Side-chain replacements in a nanobody against V-type ATP synthase subunit F

The target was V-type ATP synthase subunit F from a Methanomicrobiales archaeon.

Target sequence: MKMAVLGDEDLVWGMMLAGIRKARITKGPDDTREALNEWLRSPEIGVILLAGYAADQVRPFLSTVRKSRRLYPLIIEIRDESRRESNQSDPVGSERMGGTHGEGSHG

Starting nanobody, numbered sequentially rather than by an antibody scheme: QVQLVESGGGLVQAGGSLRLSCAASESGFNTNSSGWFRQAPGPEREFVATIDSSERNRYYRNSVKGRFTISRDNAKNTVYLQMNNMKPEDTAVYYCAALREDESPGYDMEIYWGQGTQVTVSS

Predicted complex (target, then binder):
Amino acid sequence: MKMAVLGDEDLVWGMMLAGIRKARITKGPDDTREALNEWLRSPEIGVILLAGYAADQVRPFLSTVRKSRRLYPLIIEIRDESRRESNQSDPVGSERMGGTHGEGSHG
Amino acid sequence: QVQLVESGGGLVQAGGSLRLSCAASESGFNTNSSGWFRQAPGPEREFVATIDSSERNRYYRNSVKGRFTISRDNAKNTVYLQMNNMKPEDTAVYYCAALREDESPGYDMEIYWGQGTQVTVSS
């Protein structure tokens, strides 16, 4: 069985460097549901690593999945408390370069 | 095949600045995320900074926050790392990297790496 990862850039980069190839940097709740639905249909995926903030955005969907008596895949939520402050709309600090914009979480 | 080409490395005095660039070899190369990693003698290759395709989400290793700034110019398929107030501990080979979503179903992603550029910070 394979693992998949869905979340922010920090989680996705870390897991892909560890060898996971099924990955999505989510663009929002609809994108998260779309990726989860695709992987829920995949017999080769046994584990989905899901960023906690992304799980929060789709909580009713996750509740339905968890009540469905599925054996696979296991959905594991990954929490990183330091990401809350960095995931706001504005970047922390004064990091600027011409022609660029940034918002980020701590990695 | 897409290739990532780093430039801007070199020798700098402690407290100085360098700007690294990473250009993709193909026009229109679209990445989900791009970033910089570094490898010093002995230690493993370590994360430095990443930036997503929206340019809004920027992530930094703690030891470089406030000193380094990642940015990208999507029109030029180029990612930058502005390194200020450099320290001898920043000495490493710096690698550009990019994540590109494969067009295949199932959300496969690929990591593309550059060849590396040496950055040396003298005290």

Nothing was measured at the bench: every structure and every effect on binding was a prediction.

The thing to know about the first trial, S34V, Y107K and I111L, is that it strengthened the predicted interaction. The binder took a different pose. Its Tyr107 had lain against target Arg24, Ala35, Glu38 and Trp39, whereas Lys107 only grazed Arg24. Leu111 kept contact with target Met16 and traded Leu17 for Trp13, while position 34 stayed marginal. Leucine may have suited this hydrophobic patch, but its effect was not isolated. The variant became the parent for the next trial.

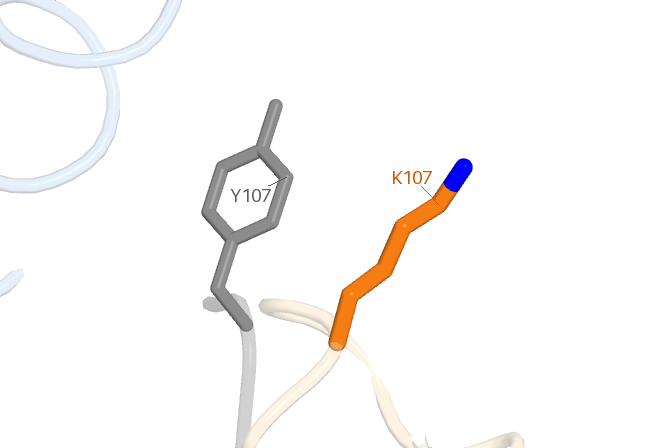
Y107K with the old binder laid onto the new pose, old side chain gray and new orange; target residues, blue in other close-ups, are too distant to appear. Each close-up shows one of several predicted models, with close polar atoms joined by dashes; the discussion ignores those that don't recur across predictions.

The G35A, R56E and D108N variant, modelled with the target, was seemingly a much weaker binder. It could not be placed reliably and was dropped. The parent's Asp108 had formed salt bridges with target Lys22 and Arg24, while Gly35 and Arg56 made only glancing contacts, so losing the charge at 108 was a plausible cause.

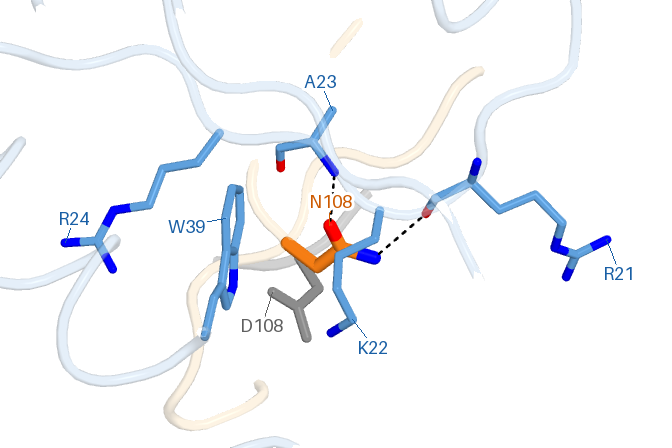
D108N with target Arg21, Lys22, Ala23, Arg24 and Trp39.

Within the binding loops, S33G, R58H and A98Q were predicted to disfavor binding strongly. No dependable pose emerged, and the parent stayed. Its Ser33 had hydrogen-bonded to target Glu9 and Trp13, and glycine has no hydroxyl to offer them. Disturbing Arg58, which had rested on target Asn87, or enlarging Ala98 beside Trp13 may also have mattered.

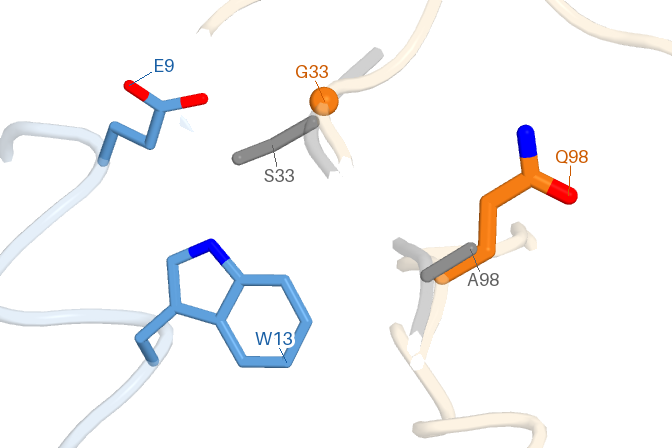
S33G and A98Q laid onto the parent's pose, with target Glu9 and Trp13.

For predicted binding, R58K, G106Y and D108G were very harmful. Binder Tyr106 reached target Glu38, Trp39 and Ser42, and the backbone hydrogen bond at that position moved from Arg24 to Trp39. However, Gly108 lost the salt bridges to target Lys22 and Arg24, and Lys58 left Asn87. The new aromatic packing apparently could not repay these losses, and the parent was kept.

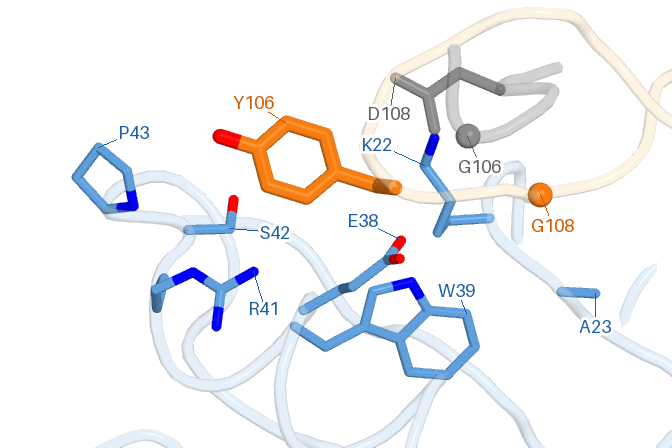
G106Y and D108G with target residues including Lys22, Ala23, Glu38, Trp39 and Ser42.

The point about Y59K, A97S and E101P is that they weakened the modelled interaction. Binder Lys59 gained a salt bridge to target Asp10, but Pro101 gave up the one to Lys27. Ser97 still lay against target Trp13, although binder Ser33 lost its hydrogen bond to that residue as the pose shifted. These losses may have outweighed the gain, and the replacements were discarded.

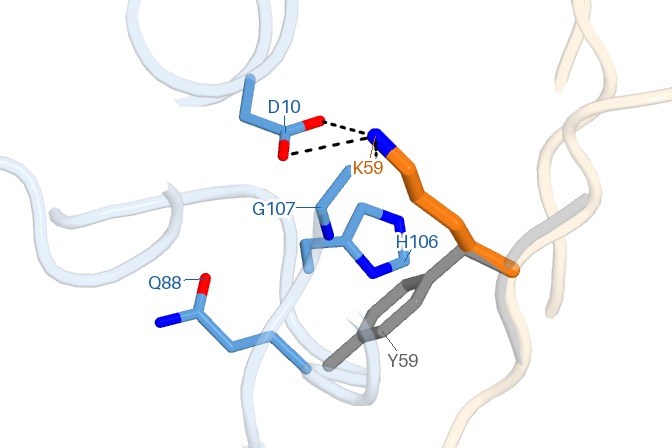
Y59K with target Asp10, Gln88, His106 and Gly107, the old binder laid onto the new pose.

Modelled with the target, the N32R, R58L and G106N variant appeared to bind far more weakly. It had no trustworthy pose and was set aside. The parent's Gly106 had made a backbone hydrogen bond to target Arg24, perhaps through a loop shape easiest for glycine, although the other replacements could equally have been responsible.

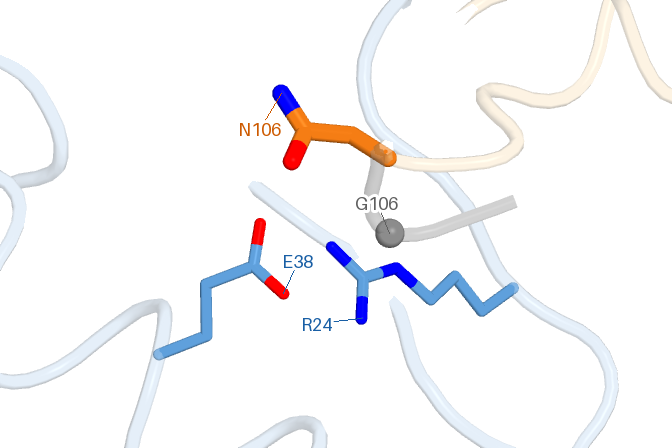
G106N laid onto the parent's pose, with target Arg24 and Glu38.

In the binding loops, I51F, R56K and A98S greatly disfavored computed binding. Binder positions 51 and 56 lost only faint contacts, and position 98 still brushed target Trp13. Elsewhere, binder Met109 left target Met16 and picked up Arg24. These changes did not readily explain so large a drop. The parent stood.

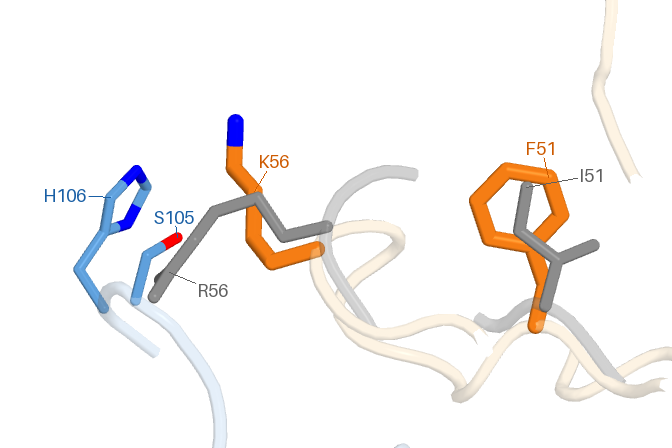
R56K and I51F with target Ser105 and His106, the old binder laid onto the new pose.

For binding to the target, E55T, N57R and R58K were predicted to be harmful. Binder position 55 had no stable contact before or after, and position 57 remained peripheral. The clearest loss, and a possible cause, was the contact of Arg58 with target Asn87, which lysine did not keep despite having the same charge. None was carried forward.

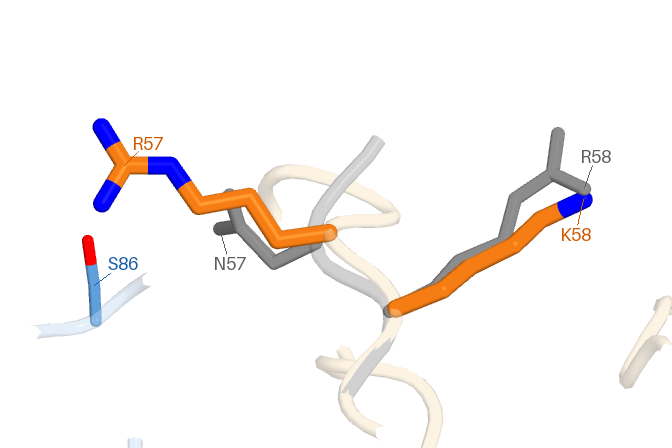
N57R and R58K with target Ser86, the old binder laid onto the new pose.

What to know about V34M, D52S and M109I is that they greatly weakened the predicted interaction. Ser52 removed a negative charge near target Glu9, Ile109 kept methionine's contacts while adding target Arg24, and Met34 stayed marginal. Binder Asp108 lost its salt bridge to Arg24, but the contacts otherwise offered little explanation. The parent was retained.

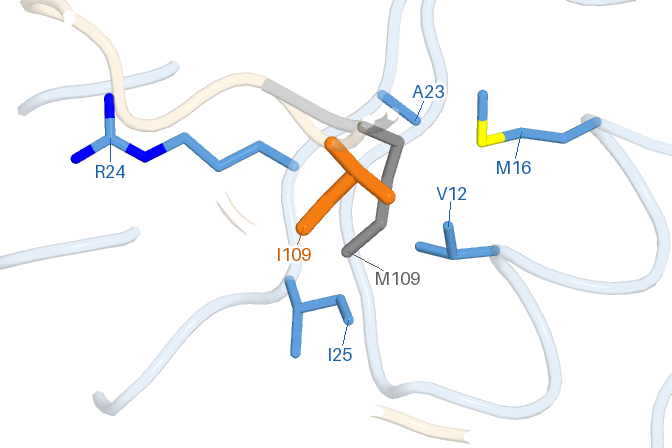
M109I with target Val12, Met16, Ala23, Arg24 and Ile25.

The F29S, S54R and M109V variant was seemingly a stronger binder in the modelled complex. Binder positions 29 and 54 had no lasting contact before or after. Val109 kept the backbone hydrogen bond with target Ala23, left Met16, and lay along Ala23, Arg24 and Ile25. Valine suits an extended backbone beside a strand, but so does the isoleucine just tried, so its smaller size or the accompanying replacements may have counted. This became the parent.

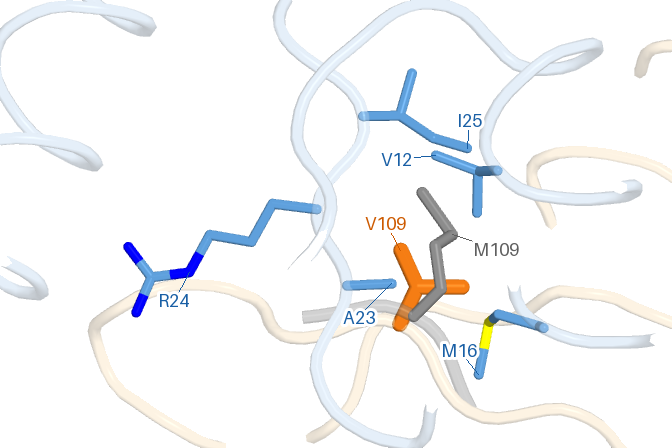
M109V with target Val12, Met16, Ala23, Arg24 and Ile25, the old binder laid onto the new pose.

S33D, R58L and Y59A, all within the binding region, were computed to disfavor binding heavily. Binder Asp33 lost serine's hydrogen bond to target Trp13 and put a carboxylate near Glu9, suggesting repulsion. Positions 58 and 59 had no stable contact in either design, while binder Asp108 lost its salt bridge to target Arg24. The variant was dropped.

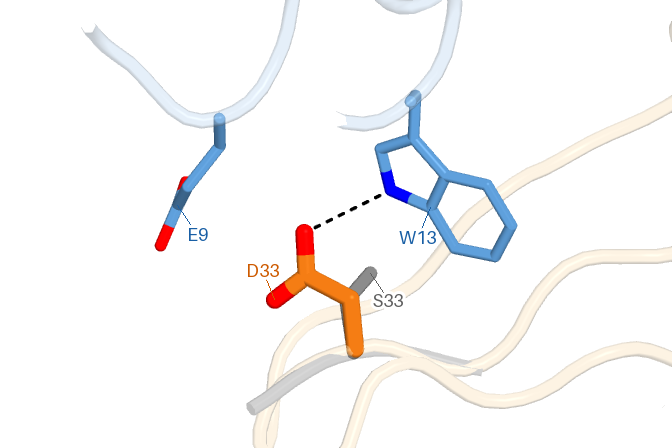
S33D with target Glu9 and Trp13, the old binder laid onto the new pose.

For predicted binding, D52S, A98M and E110G were beneficial. Ser52 removed the like charge beside target Glu9, and binder Ser33 regained its hydrogen bond to that glutamate. Met98 and Gly110, like their predecessors, only skimmed target Trp13 and Met16, respectively. Relief of repulsion may have helped, but D52S had also appeared in a much poorer variant and so did not guarantee a gain. All three were carried into the new parent.

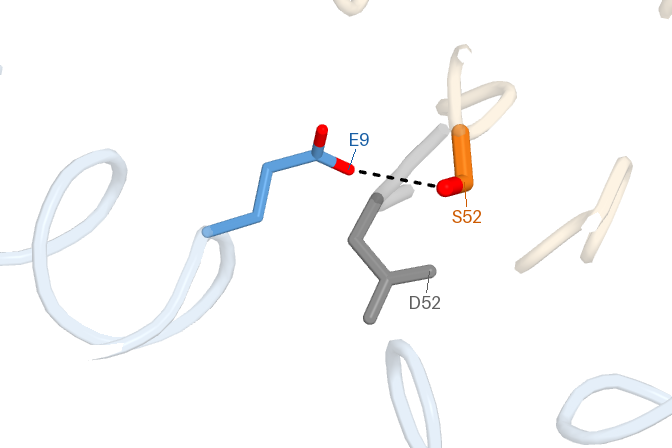
D52S with target Glu9.

The thing to note about R56G, M98A and D108E is that they left the predicted interaction about the same. Binder Glu108 kept the salt bridge to target Lys22 and added a hydrogen bond to Trp39, possibly offset by its approach to the like-charged target Glu38. Positions 56 and 98 made little or no contact either way. The parent remained.

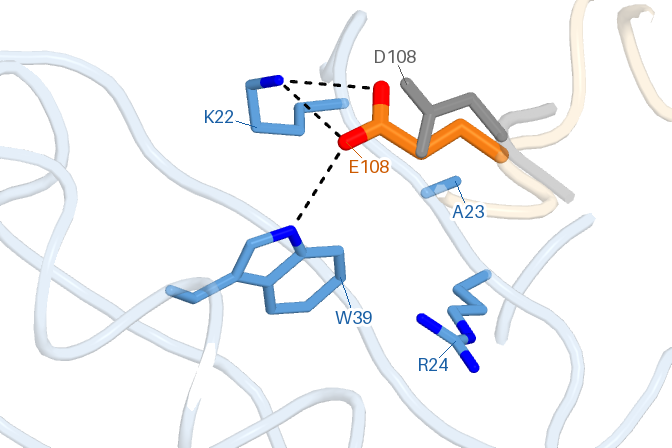
D108E with target Lys22, Ala23, Arg24 and Trp39.

The R54G, Y59M and L111K variant looked, when modelled, like a far weaker binder. It found no reliable pose and was discarded. The parent's Leu111 had nestled against target Trp13 and Met16, where burying a charge would probably be costly. Replacing Tyr59, which had leaned on target Ser105, may have added to the damage.

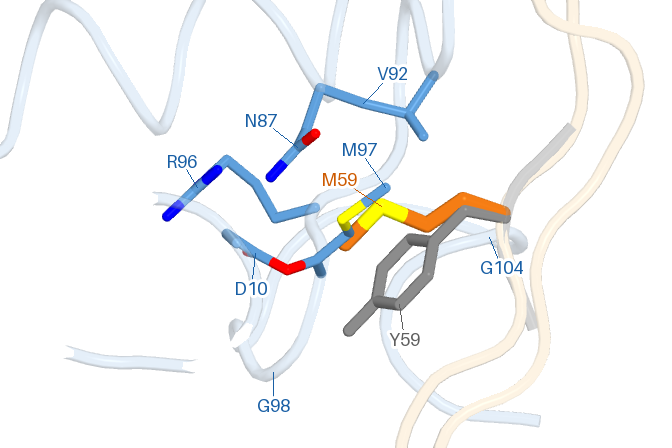
Y59M laid onto the parent's pose, with target residues including Asp10, Asn87, Val92 and Met97.

Within the binding loops, N32Y, E55T and M98A were expected to disfavor binding sharply. The complex could not be modelled with confidence, and the parent stayed. Its contacts gave no clear reason: Asn32 and Glu55 had no steady partners, and M98A had been tolerated in an earlier combination.

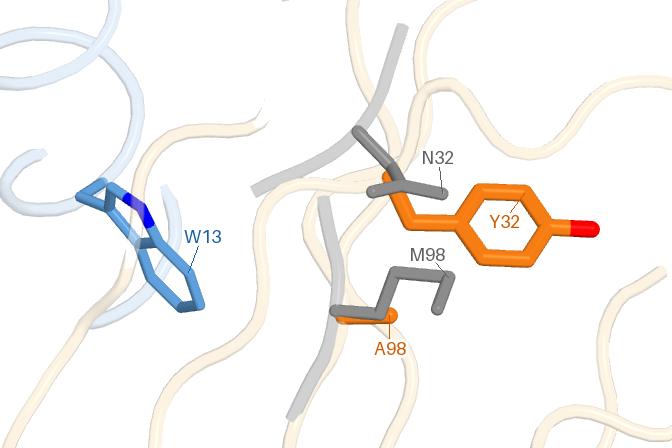
M98A and N32Y laid onto the parent's pose, with target Trp13.

For computed binding, S33N, A97Y and G110L were severely detrimental. No credible pose was found. The parent's small Ser33 and Ala97 had both sat against target Trp13, so larger side chains may have crowded the ring and disrupted the hydrogen bonds at position 33. None was kept.

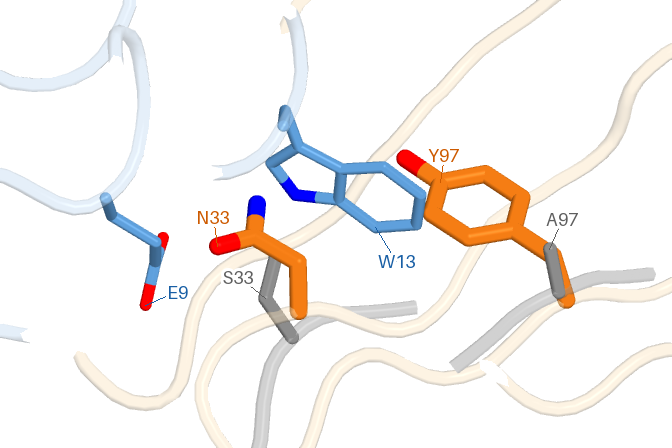
S33N and A97Y laid onto the parent's pose, with target Glu9 and Trp13.

The main fact about G106E, D108G and L111M is that they weakened the predicted interaction. Binder Met111 extended its contacts to target Leu17, and Lys107 gained a salt bridge to target Glu34. These gains were apparently outweighed by the lost links from binder positions 106, 108 and 33 to target Arg24, Lys22 and Glu9, respectively. The parent was kept.

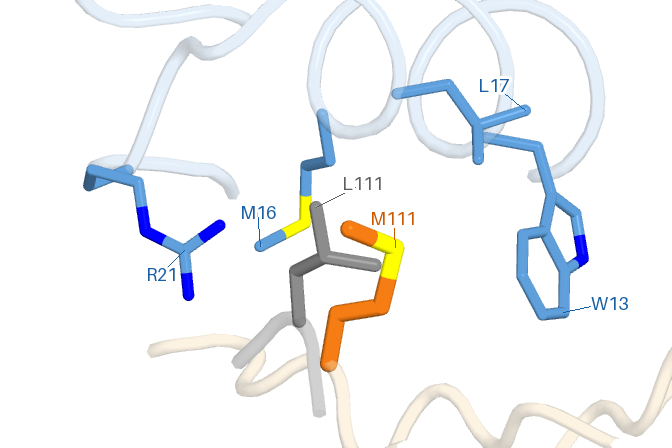
L111M with target Trp13, Met16, Leu17 and Arg21.

The best design overall came from the twelfth trial and carried F29S, S34V, D52S, S54R, A98M, Y107K, M109V, E110G and I111L. It was predicted to bind far better than the starting nanobody, with a confidently modelled interface.

Final sequence: QVQLVESGGGLVQAGGSLRLSCAASESGSNTNSVGWFRQAPGPEREFVATISSRERNRYYRNSVKGRFTISRDNAKNTVYLQMNNMKPEDTAVYYCAMLREDESPGKDVGLYWGQGTQVTVSS

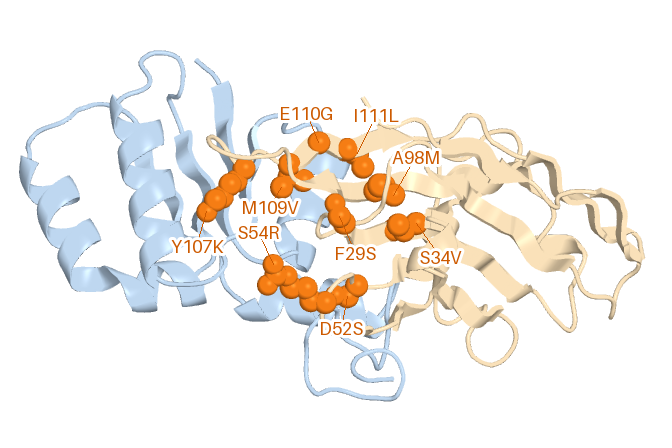
The whole final complex, target pale blue and binder pale orange, with side chains that differ from the start as orange spheres.

The predictions favored a binder that covered the target's helical patch of Val12, Trp13, Met16 and Leu17 with nonpolar side chains, here Phe37, Ala97, Leu99, Val109, Leu111 and Trp113. Beside target Trp13 they favored small residues at binder positions 33 and 97, with Ser33 hydrogen-bonding to both Trp13 and Glu9. Along the target's strand, they favored backbone hydrogen bonds from binder Val109 to Ala23 and from Gly106 to Arg24, with aspartate or glutamate at 108 facing target Lys22. Binder Glu101 supplied a further salt bridge to target Lys27.

The predictions argued against acidic side chains near target Glu9, bulk at binder position 33 or 97, a charge at 111, replacement of Gly106 and loss of the acid at 108. Every variant that replaced binder Arg58 or Tyr59 also fared worse, although their contacts varied with the pose. Because replacements always came in groups, these preferences are inferences about each position rather than isolated effects.